Designing a minibinder against an actinomycete monooxygenase

An arginine projects from a helix of the target, an antibiotic biosynthesis monooxygenase from Actinomycetes, offering a binder both a charged tip and a hydrocarbon stem. A 70-residue minibinder is modelled over it. All structures and binding effects described here are computed, and none is measured.

Target sequence: MKIEKLCAVEQAALTVRPGTQPDFEVAVEKGIDILARADGFRWAHLLHGHEAPDTYVLLVGWDSVEHHTVGFAGSELFVEWRAQIAPFLAGAPTVAHYTPT

Starting binder: QPETANEAYIALMLAARSGKASEDELKAMFDELKRLYEEAGMKYVTEEYYEELFKEFLAVRDNPGSYYYV

Co-folded model of the target and the binder:
Amino acid sequence: MKIEKLCAVEQAALTVRPGTQPDFEVAVEKGIDILARADGFRWAHLLHGHEAPDTYVLLVGWDSVEHHTVGFAGSELFVEWRAQIAPFLAGAPTVAHYTPT
Amino acid sequence: QPETANEAYIALMLAARSGKASEDELKAMFDELKRLYEEAGMKYVTEEYYEELFKEFLAVRDNPGSYYYV
Repeated sequence: MKIEKLCAVEQAALTVRPGTQPDFEVAVEKGIDILARADGFRWAHLLHGHEAPDTYVLLVGWDSVEHHTVGFAGSELFVEWRAQIAPFLAGAPTVAHYTPT
Repeated sequence: QPETANEAYIALMLAARSGKASEDELKAMFDELKRLYEEAGMKYVTEEYYEELFKEFLAVRDNPGSYYYV
């Protein structure tokens, strides 16, 4: 019998400054190494918007919502992560969390 | 003194999160961040971007729990 751990999926909708997409993708690749050191991190995947080419969705698997919103967000790793991606953003990210059904 | 834009951003965010930095102190650190972005050739960065970014640090200082998650 397997016991599956409950997880939370962070969805971060990001808009970048036009023309920065390749540099942003490299910055996120490096930033995922930072995320991977966070307690409760499971996986991350960056999706490029097809309809709006300056948009992205970052999906991150966490052990719980609080591992992201309290643990990671309150850590020095969060500051390192923000430093990696901040120069590329065109506005505030939109963040939501989901639980698998 | 920070040597890179990433180091300057980190120092500034940590100062803001402490809740103890004055607006003038944060502004001085922010001016250094701008200088480092410009030296790094960050051609995407506009004055509108800088205005919004500085407001973010002030918001973090005034309410450390109000930052955007990513």

The arginine is target R82. Binder helix 1 lies along the target helix that carries it, and binder E56, in helix 3, forms a salt bridge with it. Helix 2 and the following loop cover target P87, while the binder's tail, Y67 to V70, reaches target H68, A73, W81 and P93. Each design swaps binder residues in the baseline, the best design so far. Both chains have an R17, so its owner is always named.

1. L14G+E56L is predicted to weaken binding greatly. In the baseline, L14 of helix 1 only grazes target E76 and V79, while E56 pairs with target R82. The variant cannot be placed reliably, so any explanation is an inference. Leucine cannot keep the salt bridge, and glycine tends to destabilize a helix; either could be responsible.

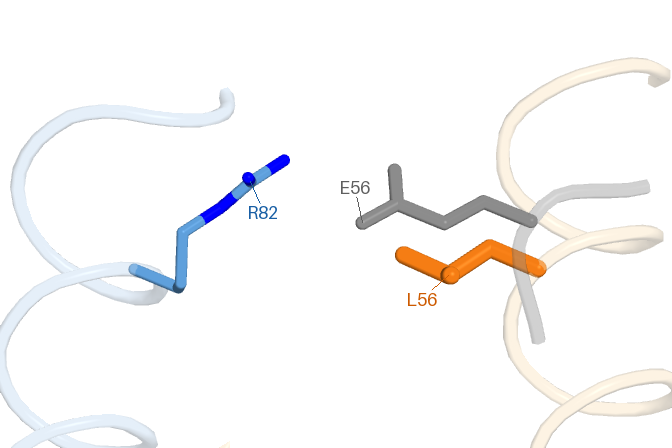
E56L beside target R82, with the old side chain gray, the new one orange and the target's residues blue. Each close-up shows one of several predicted models, with close polar atoms joined by dashes; the description keeps to bonds found in a majority of the models.

2. Y37R alone makes a far poorer predicted binder. The helix 2 tyrosine rests on target P87, a familiar pairing of an aromatic face with a proline ring. No dependable pose emerges with arginine. A flexible, charged side chain is probably a poor substitute on this nonpolar surface.

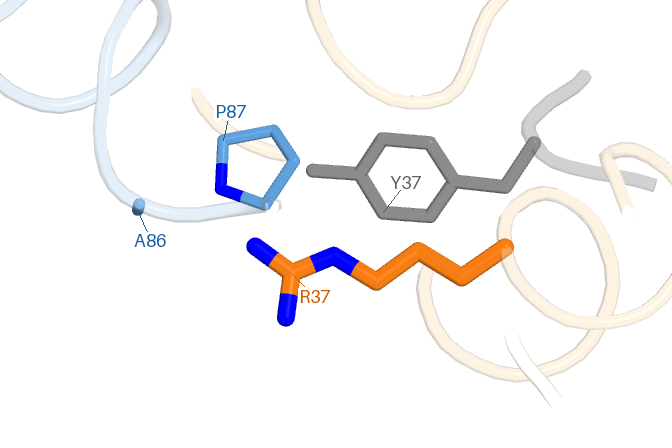
Y37R near target A86 and P87.

3. Y68F+V70E is expected to leave affinity about the same, and the baseline stays. In the tail, position 68 trades a backbone hydrogen bond to target R82 for packing against target A73. V70 has a backbone bond to target H68 and lies against W81, I85 and P93, whereas glutamate only brushes target R82 and P93. The tail seems able to rearrange at little net cost.

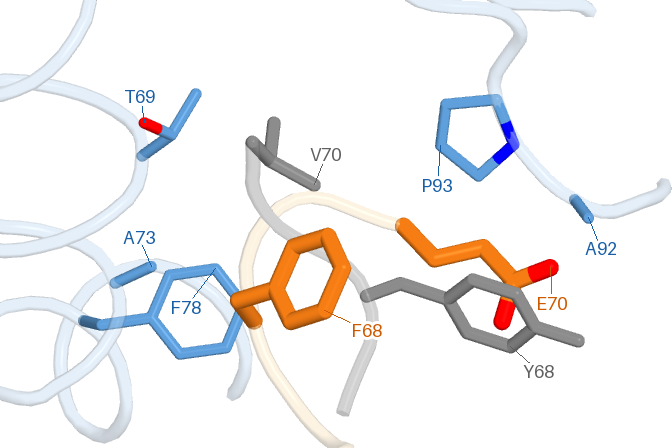
Y68F+V70E near target A73, F78 and P93, with the old binder laid onto the new pose.

4. V70H makes no appreciable difference to predicted binding and is not kept. Histidine gives up the valine's packing and backbone bond, making only glancing contact with target F78, R82, P93 and V95. Binder Y67 meanwhile gains contact with target T69, which may compensate.

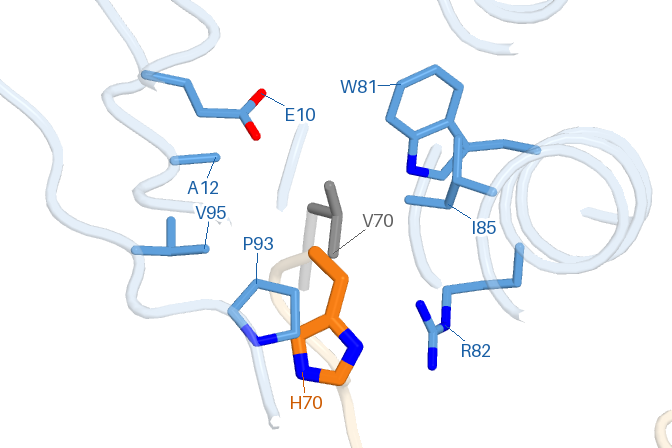
V70H among target W81, R82, I85, P93 and V95.

5. E56M+Y69F is expected to hurt. Methionine removes the charge facing target R82, and phenylalanine removes the hydroxyl from a tail residue that touches target H68, T69, A73 and V95. The new contacts are too uncertain to read. Loss of the salt bridge is a plausible cause, but the two swaps are not separated.

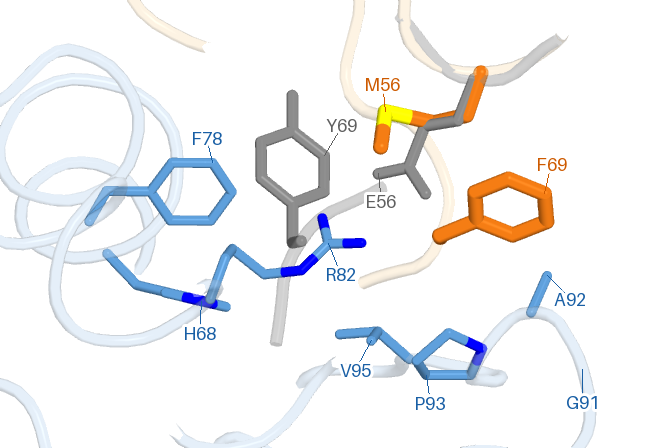
E56M+Y69F near target H68, R82 and V95, with the variant laid onto the earlier design's pose.

6. M13F is predicted to strengthen binding and enters the baseline. Methionine at this helix 1 position touches target V79; phenylalanine also reaches target F78 and R82. The broad, rigid ring probably covers this patch more fully. Nearby, binder Y9 gains a hydrogen bond to target R82. The improvement comes even though binder R17 loses its contacts with target S75 and V79, and binder Y44 its packing against target R17.

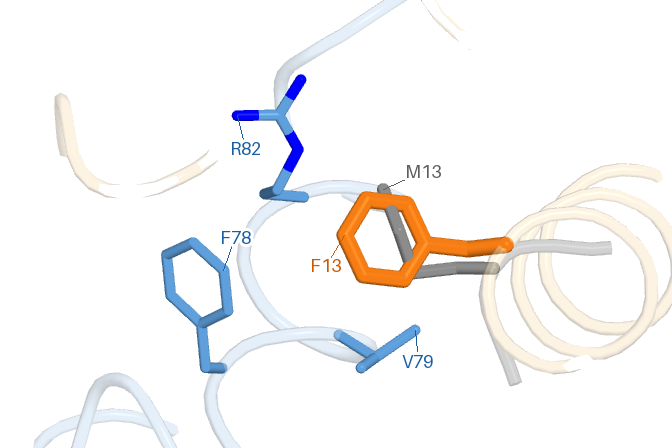
M13F beside target F78, V79 and R82.

7. Y9I+Y49W is expected to reduce affinity sharply. Y9, in helix 1, hydrogen-bonds to target R82 and lies across R82, A83 and A86. Y49, in helix 3, sits against target R17 and P87. The variant has no trustworthy placement. Isoleucine lacks the tyrosine's reach and hydroxyl, and tryptophan may crowd its site, but the blame cannot be divided.

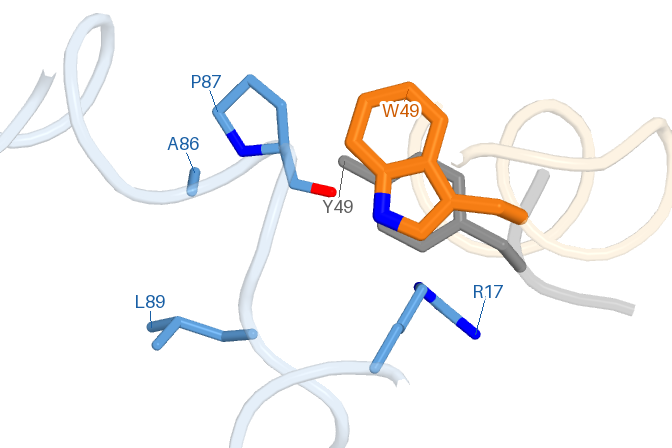
Y49W near target R17, A86, P87 and L89.

8. With I10F, the design is a poorer predicted binder. The helix 1 isoleucine fits against target V79, E80 and A83, while phenylalanine leaves A83 for target E76. Farther off, binder Y44 shifts from target F88 to G19. The compact, branched side chain appears to fit better here, although a ring is favored just one helical turn away.

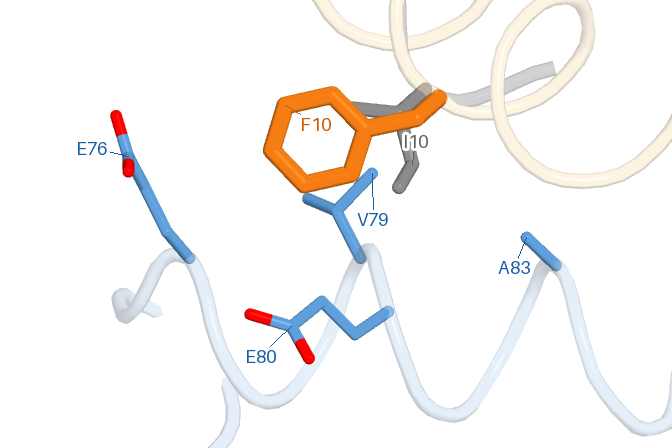
I10F beside target E76, V79, E80 and A83.

9. K34R+V45L is expected to enhance affinity, and both swaps are carried forward. Position 34, in helix 2, has no lasting target contact with either side chain. In the loop, V45 hardly reaches target P87, but the longer leucine rests on both P87 and target R17. Binder Y44 regains target R17 while losing F88, binder V70 gains a backbone bond to target H68, and binder F13 leaves target R82. Better loop packing is a reasonable explanation, though an indirect effect of K34R remains possible.

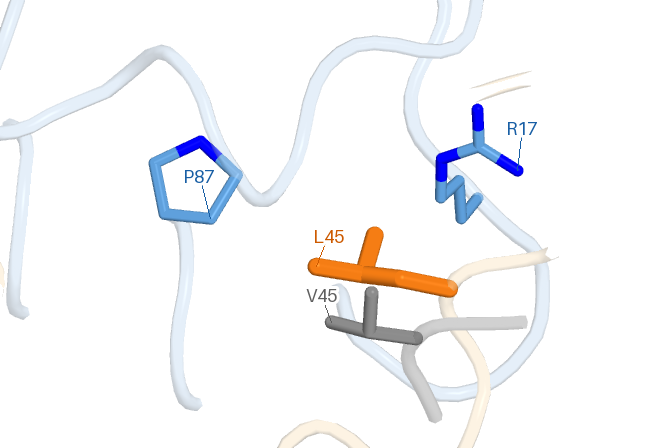
V45L beside target R17 and P87.

10. Y37R+V70F is predicted to weaken binding. Here R37 does keep contact with target P87. At the tail's end, F70 adds packing against target L14, I85 and L89 but lacks the backbone bond to target H68. Elsewhere, binder L45 leaves target P87, Y49 loses its bond to target A86, and Y69 leaves target V95. Given design 2, the arginine is the likelier liability, perhaps because it unsettles its neighbors around the proline.

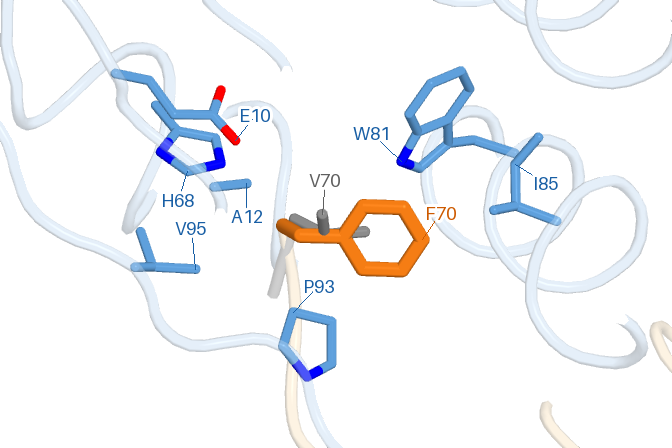
V70F among target H68, W81, I85 and P93.

11. Y44F+Y67P leaves predicted affinity essentially unchanged, so the baseline stands. In the loop, F44 keeps target R17 and T20 and exchanges a hydrogen bond to the target P87 backbone for packing against F88. In the tail, proline gives up the tyrosine's contacts with target A73 and F78. Hydrogen bonds to target R82 also shift, lost by binder Y9 and Y68 and gained by V70. The swaps could each be neutral, or they could cancel.

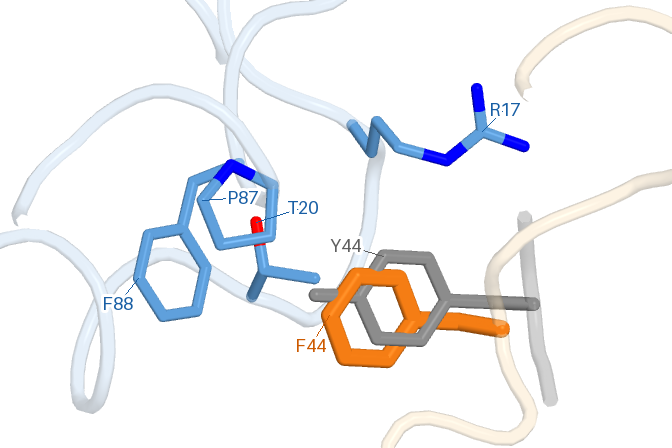
Y44F near target R17, T20, P87 and F88.

12. Y49F is expected neither to help nor to hurt, and is not adopted. Without its hydroxyl, this helix 3 residue cannot bond to the backbone of target A86, but the ring stays against target R17 and adds P87. That hydrogen bond appears dispensable when the ring remains packed.

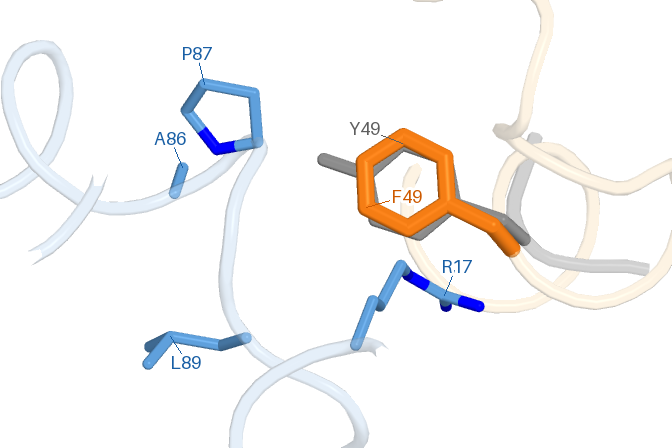
Y49F near target R17, A86, P87 and L89.

13. N6D+E56Q is predicted to weaken binding substantially. In helix 1, D6 keeps the asparagine's hydrogen bond to target Q84 but loses contact with A83. Q56 scarcely touches target R82, and the salt bridge is gone. Binder I10 also leaves target A83, and both Y44 and L45 leave target R17. The swaps preserve size but move a negative charge away from target R82, suggesting that its location matters. As in designs 1 and 5, however, E56 does not change alone.

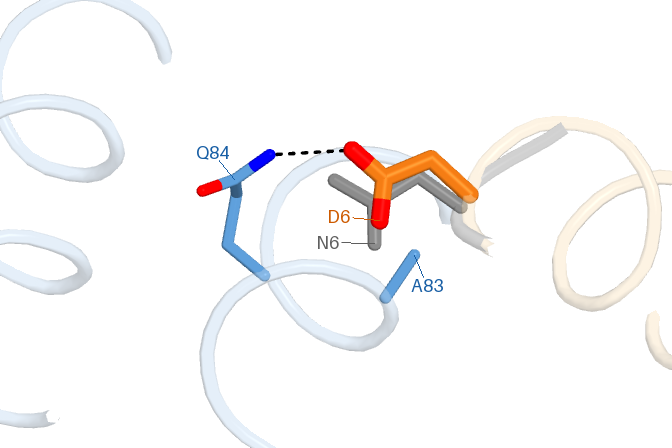
N6D beside target A83 and Q84.

14. Y37R+Y68P yields a much poorer predicted binder. In the baseline, Y37 covers target P87, and Y68 lies against target R82, A92 and P93 with a backbone bond to R82. No convincing complex is modelled for the variant. Proline removes the aromatic ring and restricts the tail's backbone, but Y37R is already very costly alone, so the proline's share is unknown.

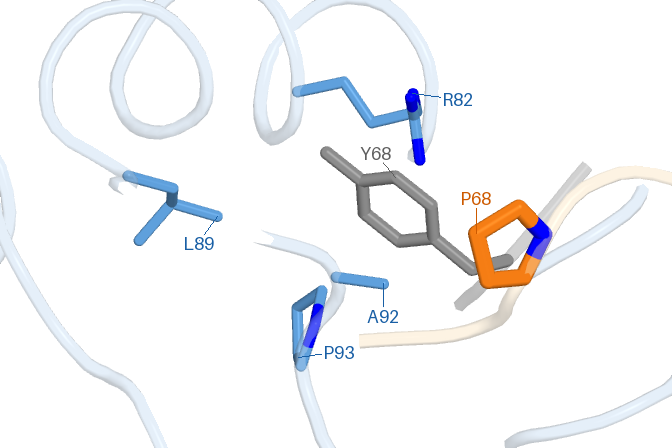
Y68P near target R82, L89, A92 and P93.

15. N6W+R17F is expected to hurt considerably. Both swaps lie in helix 1. Tryptophan gives up the hydrogen bond to target Q84, bonds to the backbone of target E80 and spreads over E80, A83 and Q84. Binder R17 donates hydrogen bonds to the backbone of target A73 and S75, whereas phenylalanine finds no steady partner. Binder F13 also moves from target F78 to R82. Losing the arginine's bonds may outweigh the added packing, or the tryptophan may itself fit badly.

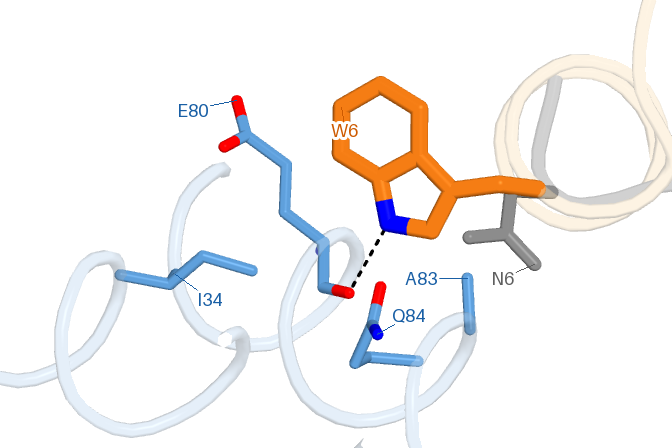
N6W near target E80, A83 and Q84.

16. R17L+V70Y is expected to reduce affinity. Leucine likewise cannot replace the bonds from binder R17 to target A73 and S75, and it makes no lasting contact. Y70 keeps target P93, loses the packing against W81, and bonds through its backbone to target R82 instead of H68 and W81. Since position 70 tolerates change in designs 3 and 4, suspicion falls on the missing arginine, without proof.

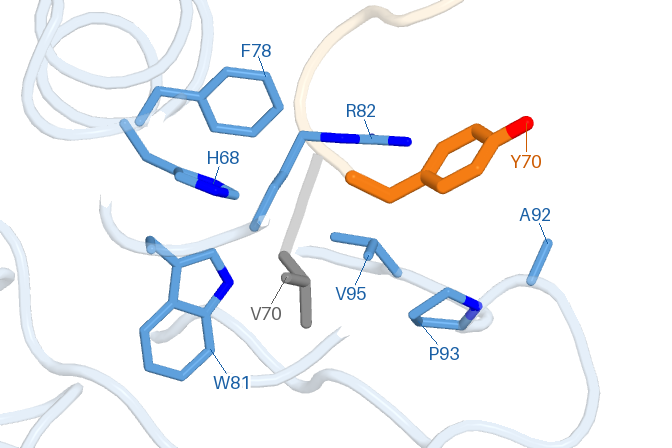
V70Y among target H68, W81, R82 and P93.

17. A5P+Y44F is expected to help, and both swaps are kept. As in design 11, F44 stays against target R17 and T20, loses the bond to the target P87 backbone and gains F88, a natural partner for a nonpolar ring. Position 5 makes no steady target contact before or after, so contacts cannot explain any effect there; proline may stiffen the start of helix 1. Neither swap is tested alone, so the credit belongs to the pair.

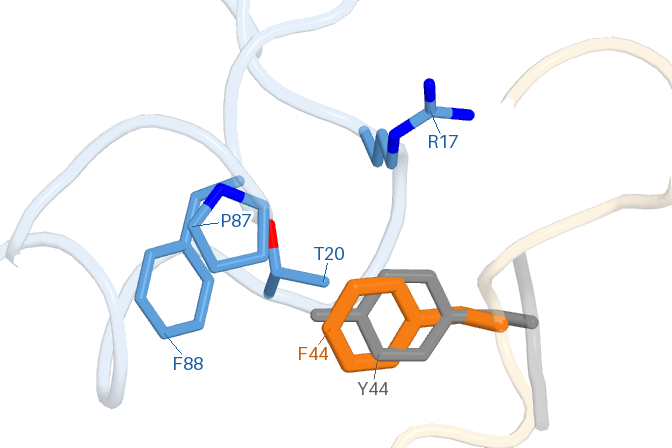
Y44F beside target R17, T20, P87 and F88.

The best design overall is design 17, which carries A5P+M13F+K34R+Y44F+V45L. It is a far better predicted binder than the starting design, and its interface is modelled with confidence.

Final binder: QPETPNEAYIALFLAARSGKASEDELKAMFDELRRLYEEAGMKFLTEEYYEELFKEFLAVRDNPGSYYYV

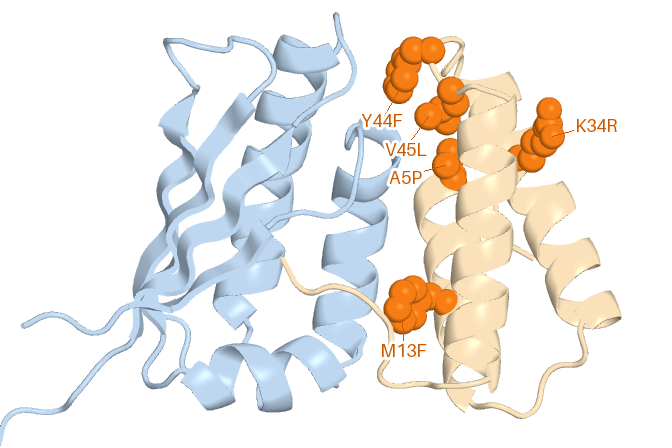
The whole final complex, with the target pale blue, the binder pale orange and the side chains that differ from the start as orange spheres.

What does this target want from a binder? Along its helix from F78 to A86, the predictions favor closely fitted packing: binder Y9 across target R82, A83 and A86, a compact isoleucine at position 10, and phenylalanine at 13 against target V79. Around target P87, they favor an aromatic and nonpolar cover from binder Y37, M42 and L45, with F44 reaching target F88 and either tyrosine or phenylalanine at 49 against target R17.

The favored polar contacts are binder E56 with target R82, binder R17 with the backbone near target S75, and binder N6 with target Q84, although the evidence for each comes from paired swaps. The tail is more forgiving, especially at position 70, but no design that alters it improves predicted binding.

The predictions argue most directly against arginine at binder position 37 and phenylalanine at 10, and more tentatively against removing the charges at 17 and 56. They favor extra bulk only selectively, where it appears to fill out a nonpolar patch while those charged residues stay in place.